Client: My target is a bacterial cupin type-2 domain-containing protein: MVNDPRIKIERWGSGSNEPLSEAALVKLLERQGYRCTRYTYPAGTYFPEHSHDVDKVDAVLKGRFKISLYGESVILMAGDYIYIPAKTTHSAEVIGNESVVSIDAVK
My starting design is an 81-residue minibinder: SREEKIKKAKEYISILFELIKKDISDEGMLEEITDFFYEVAPKEQVEDLLNSLKEADYLSFNERALHFIGFLYAVLKRLNQ

Predicted starting complex, target first:
Amino acid sequence: MVNDPRIKIERWGSGSNEPLSEAALVKLLERQGYRCTRYTYPAGTYFPEHSHDVDKVDAVLKGRFKISLYGESVILMAGDYIYIPAKTTHSAEVIGNESVVSIDAVK
Amino acid sequence: SREEKIKKAKEYISILFELIKKDISDEGMLEEITDFFYEVAPKEQVEDLLNSLKEADYLSFNERALHFIGFLYAVLKRLNQ
């Protein structure tokens, strides 16, 4: 359960019957003004606390990707995407033995 | 040999820091370095690179450095199993 109201997570499928795909997610995020890059993170990947000077979105296509911010943690799975405003300190971790496939969207 | 692997790892670490410092985009070299550290580099050299990237605070906000830090944690987890 997410308690901090600043945490904004969306899930693919709201308002549409289009199946989840990399192309569909990229198109959605590009329409919002983001530039997207696809990454694959092997099991064990861990990004220590950091921030960016731009707004970003982490969207997950495969695997379990734990994002920690505002003193809470959330686990993103396929179809989940989280908005991370500029200068927001966060960390991230691949959970379990499966790789994460992620779309990294930045403005 | 182990000695050859150590020598190559040190060369790649030097190259990586130059690419980051000079803001050079060389995707072929970055892929070569990534492959080496995933498949070949001795554990001690993986640890050395990770610590060096973490100690260089200005690199913590560099996208390339951040992704390499994340990747090296995965390499270490694999090597420790």
Where do they meet?

Consultant: The binder's fourth helix lies across the target's strand residues Y39 and Y41 and the loop running from P42 to H50, a surface rich in aromatic rings and prolines. Every structure and binding outcome here comes from computation, not measurement.

Client: Binder A74 rests against the target's P42 and G44, with a backbone hydrogen bond to G44. Is predicted binding better after A74->G?

Consultant: No, it's far worse, with no reliable pose. Glycine probably costs both a snug methyl contact and some helix stability.

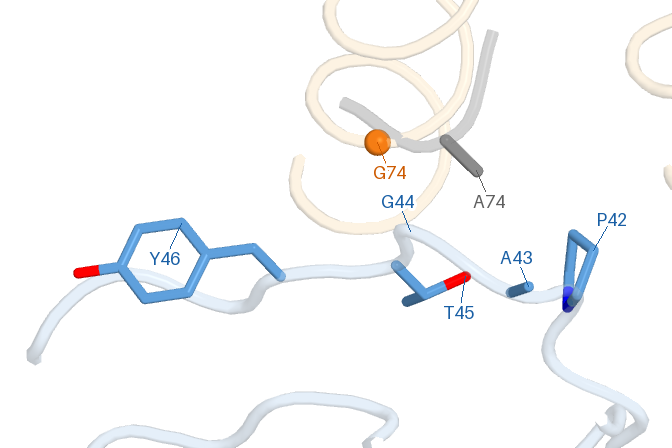
A74->G beside target P42, G44 and Y46, with the old side chain gray, the new one orange and target residues blue. Each close-up shows one of several predicted models, with close polar atoms joined by dashes; only those that persist from model to model count as bonds in the text.

Client: Does A74->I, at that same contact, improve recognition of the target?

Consultant: No, predicted recognition worsens greatly, and the binder finds no convincing placement. With the two backbones so close, a branched side chain probably has no room.

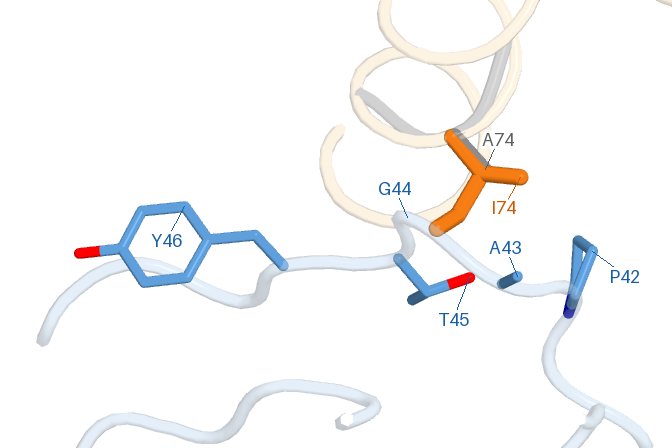
A74->I laid onto the earlier pose, near target P42, G44 and Y46.

Client: Binder I69 leans on target P48. Assume I69->M were introduced. Is binding predicted to drop?

Consultant: Yes, it is. Methionine still reaches P48, and binder G70 gains a backbone hydrogen bond to target Y46, so the contacts don't explain the loss. Perhaps the stiffer isoleucine fits the proline ring better.

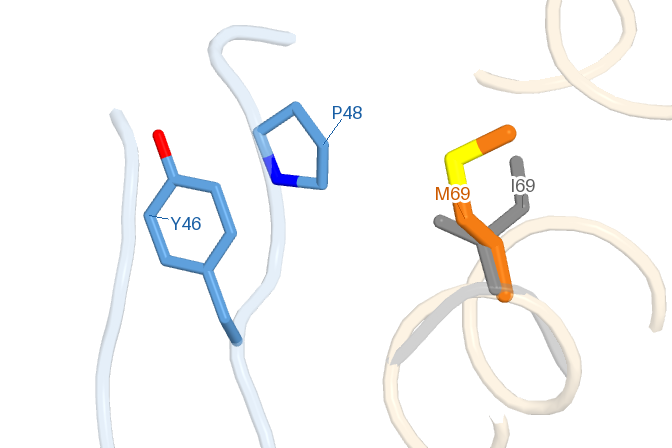
I69->M with target Y46 and P48.

Client: Back to the alanine against target P42 and G44. Evaluate the effect of A74->D on affinity.

Consultant: Predicted affinity decreases sharply, with no dependable pose. Burying a charge there is likely costly. All three replacements suggest a spot that suits a small, nonpolar, helix-friendly residue.

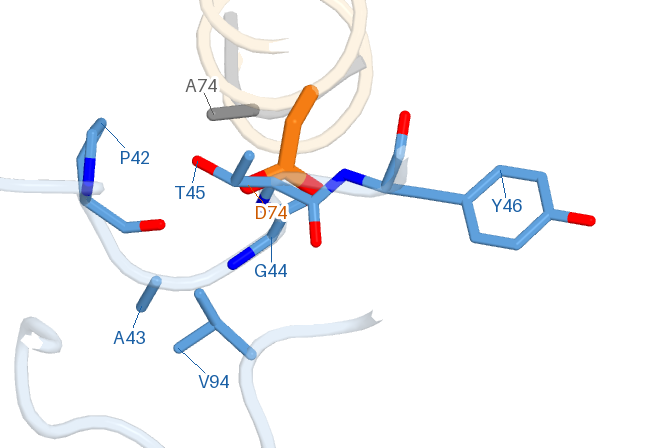
A74->D laid onto the earlier pose, near target P42, G44, Y46 and V94.

Client: Binder L66 sits against target F47 and H50. What does L66->F do to binding?

Consultant: It greatly weakens predicted binding and leaves the docking uncertain. Phenylalanine is hydrophobic too, but its broad, rigid ring may not fit where leucine does.

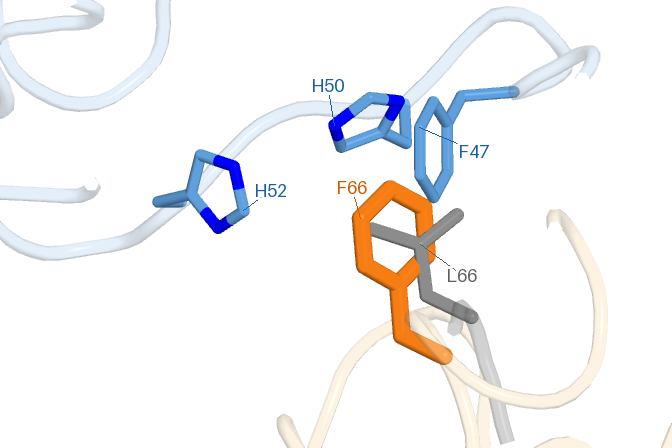
L66->F with target F47, H50 and H52.

Client: Binder Y73 lies against target Y46 and P48. Tell me what Y73->P does to affinity.

Consultant: Lowers it drastically in the prediction, with no trustworthy pose. Proline removes the aromatic ring and probably distorts the binding helix as well.

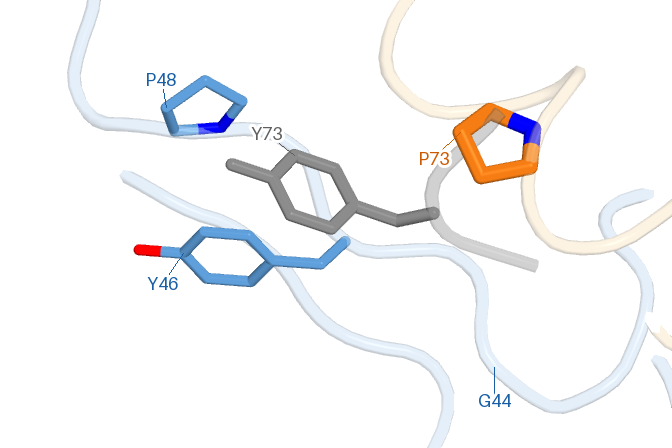
Y73->P with target G44, Y46 and P48.

Client: And is predicted binding better after Y73->N, at the same spot?

Consultant: No, it's again far worse, without a credible pose. Asparagine is less disruptive to a helix than proline, so the shared problem is probably losing the ring that covers target Y46 and P48.

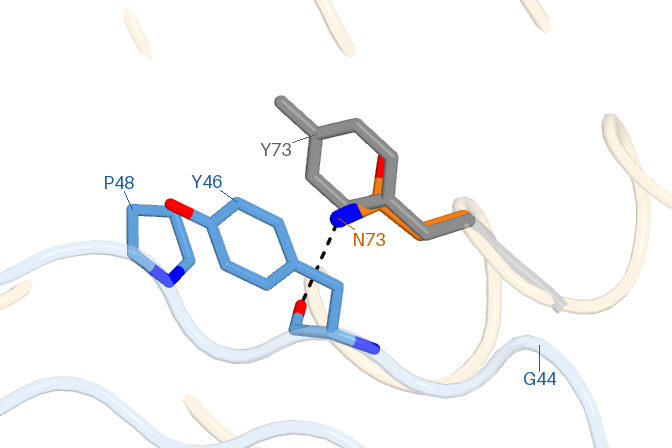
Y73->N with target G44, Y46 and P48.

Client: Binder K77 touches target G44. Does K77->Y confer improved recognition?

Consultant: Yes, predicted recognition improves, and this becomes the working design. The tyrosine covers target A43 and G44 and hydrogen-bonds to N97, although binder A74 loses its backbone bond to G44. A flat ring probably suits this exposed stretch of backbone better than a flexible lysine.

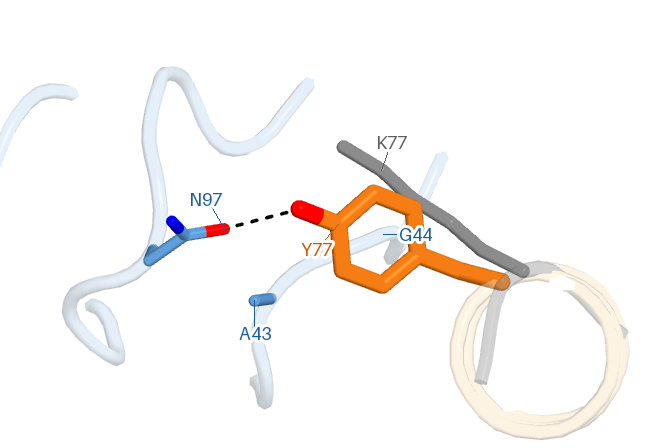
K77->Y with target A43, G44 and N97.

Client: Binder E63 started near the target's like-charged D104, and now just grazes H52. Assume E63->I were introduced. Is binding predicted to drop?

Consultant: No, it's predicted to stay about level, so E63 stays. Isoleucine also only brushes H52, and binder H67 loses its hydrogen bond to target Y41. The negative charge seems to matter little.

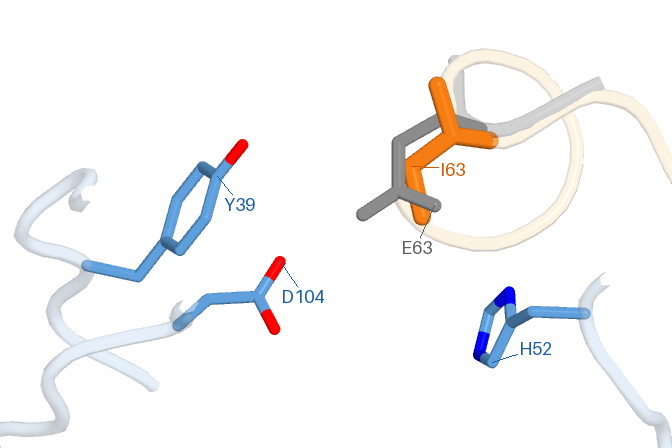
E63->I with target Y39, H52 and D104.

Client: Binder D48, in the third helix, has no lasting contact with the target. Evaluate the effect of D48->E.

Consultant: No discernible effect on predicted affinity, and it isn't kept. Glutamate preserves the charge and makes no steady contact either.

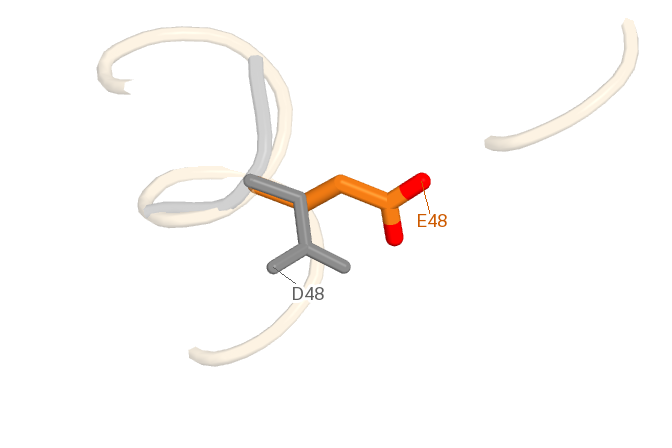
D48->E, with no target residue close enough to draw.

Client: What does L66->Y do to binding, replacing the leucine against target F47 and H50?

Consultant: It weakens predicted binding severely, even though tyrosine touches both and adds a hydrogen bond to H50. As with phenylalanine, the ring is probably too bulky, and the extra bond doesn't compensate.

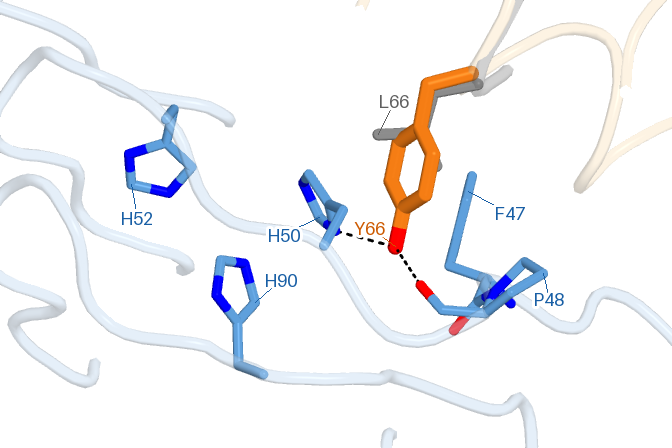
L66->Y with target F47, P48, H50, H52 and H90.

Client: Binder M29, in the second helix, makes no consistent target contact. Tell me what M29->K does to affinity.

Consultant: Raises it, according to the prediction, so it joins K77->Y in the working design. Lysine makes no steady contact either, leaving the gain unexplained by the interface. An effect on the binder's own fold or charge is possible.

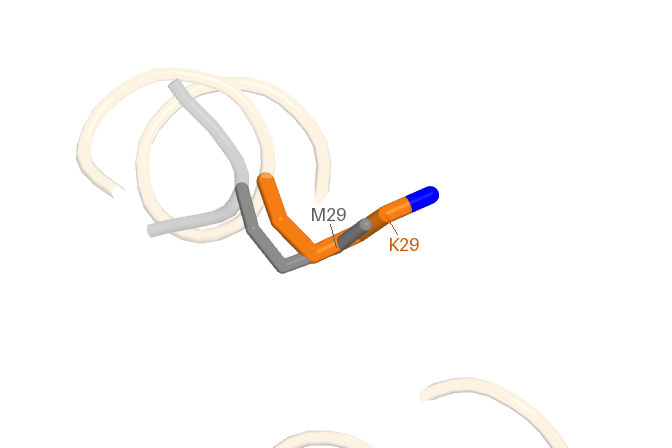
M29->K, with no target residue near enough to show.

Client: Binder Y77 covers target A43 and G44 and bonds to N97. Is predicted binding better after Y77->W?

Consultant: Not better; essentially unchanged, so tyrosine remains. Tryptophan covers the same two residues without the N97 bond, which suggests that the aromatic face matters more than the hydroxyl.

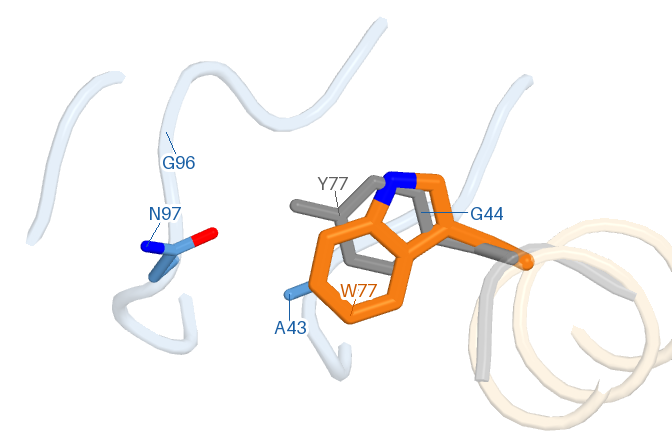
Y77->W with target A43, G44, G96 and N97.

Client: In the current working design, binder E63 hydrogen-bonds to target H52. Does E63->Q improve recognition?

Consultant: No, predicted recognition is about the same, and the mutation is left out. Glutamine bonds to target D104 instead, while binder H67 loses its bond to target Y41. The polar contacts here look interchangeable.

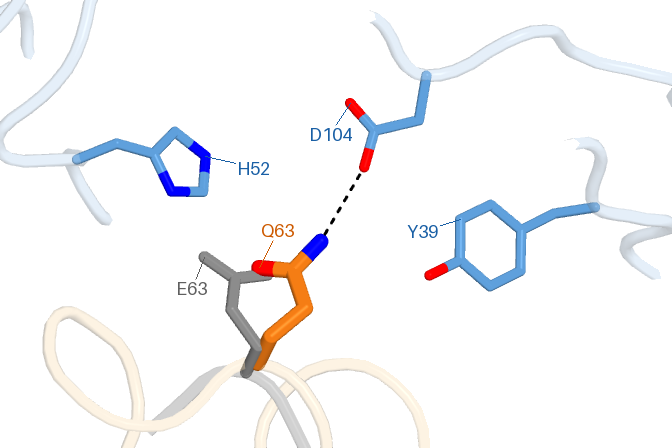
E63->Q with target Y39, H52 and D104.

Client: Binder F17, in the first helix, has no stable contact with the target. Assume F17->K were introduced. Is binding predicted to drop?

Consultant: No, it's predicted to rise substantially, and the working design takes it on. The lysine only skims target P48, but the pose shifts. Binder Q45 now meets target P42, and binder S52 rests on target Y39 and hydrogen-bonds to the R38 backbone. Binder H67 loses its bond to target Y41, and binder A74 comes away from target G44 and T45. The benefit is probably indirect, through a repositioning that brings the third helix onto the target.

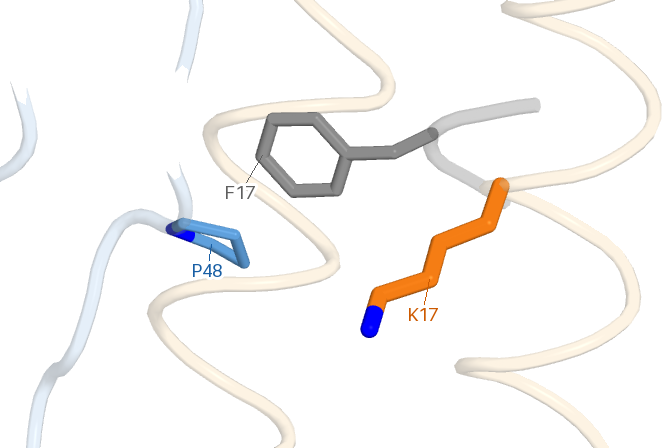
F17->K near target P48, with the old binder laid onto the new pose.

Client: Binder E63 still bonds to target H52. Evaluate the effect of E63->R.

Consultant: No appreciable effect on predicted affinity, so glutamate stays. Arginine lies against H52, bonds to it and forms a salt bridge with target D104, but binder D57 loses its salt bridge to target R35. These may offset each other, though none of the replacements here has made much difference.

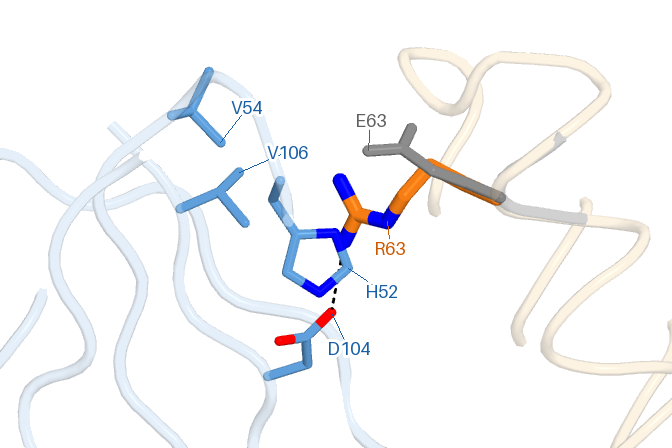
E63->R with target H52, V54, D104 and V106.

Client: Which design comes out best overall?

Consultant: The one carrying F17->K/M29->K/K77->Y, which has a confidently modelled interface and is predicted to bind far better than the start: SREEKIKKAKEYISILKELIKKDISDEGKLEEITDFFYEVAPKEQVEDLLNSLKEADYLSFNERALHFIGFLYAVLYRLNQ

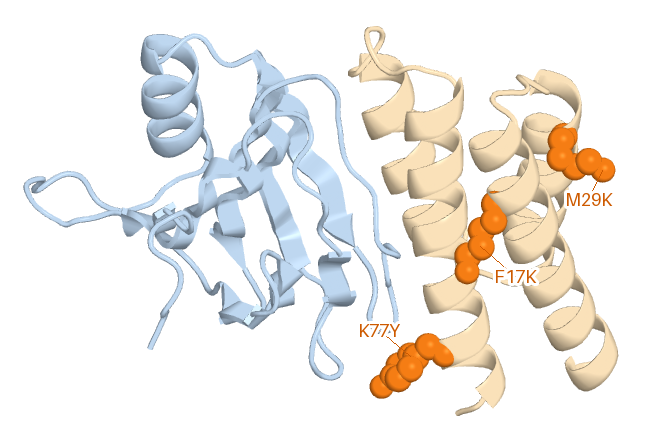
The final complex, with the target pale blue, the binder pale orange and the side chains that differ from the start as orange spheres.

Client: So what does this target want from a binder?

Consultant: The predictions favor a helix fitted closely to the target's P42 to H50 loop. On the binder, that means leucine at 66 against F47 and H50, isoleucine at 69 against P48, tyrosine at 73 across Y46 and P48, alanine at 74 beside P42, and tyrosine or tryptophan at 77 over A43 and G44.

Binder H67, F71 and the stretch from Q45 to Y58 extend the modelled interface along the target's R35 to P42, though those contacting residues weren't varied. Lysines at binder 17 and 29 are favored, apparently indirectly, while 63 tolerates charged, polar and hydrophobic side chains.

The predictions argue against aromatic rings at 66, methionine at 69, losing the ring at 73, and glycine, bulk or charge at 74. At this site, shape appears to count for more than an added hydrogen bond or salt bridge.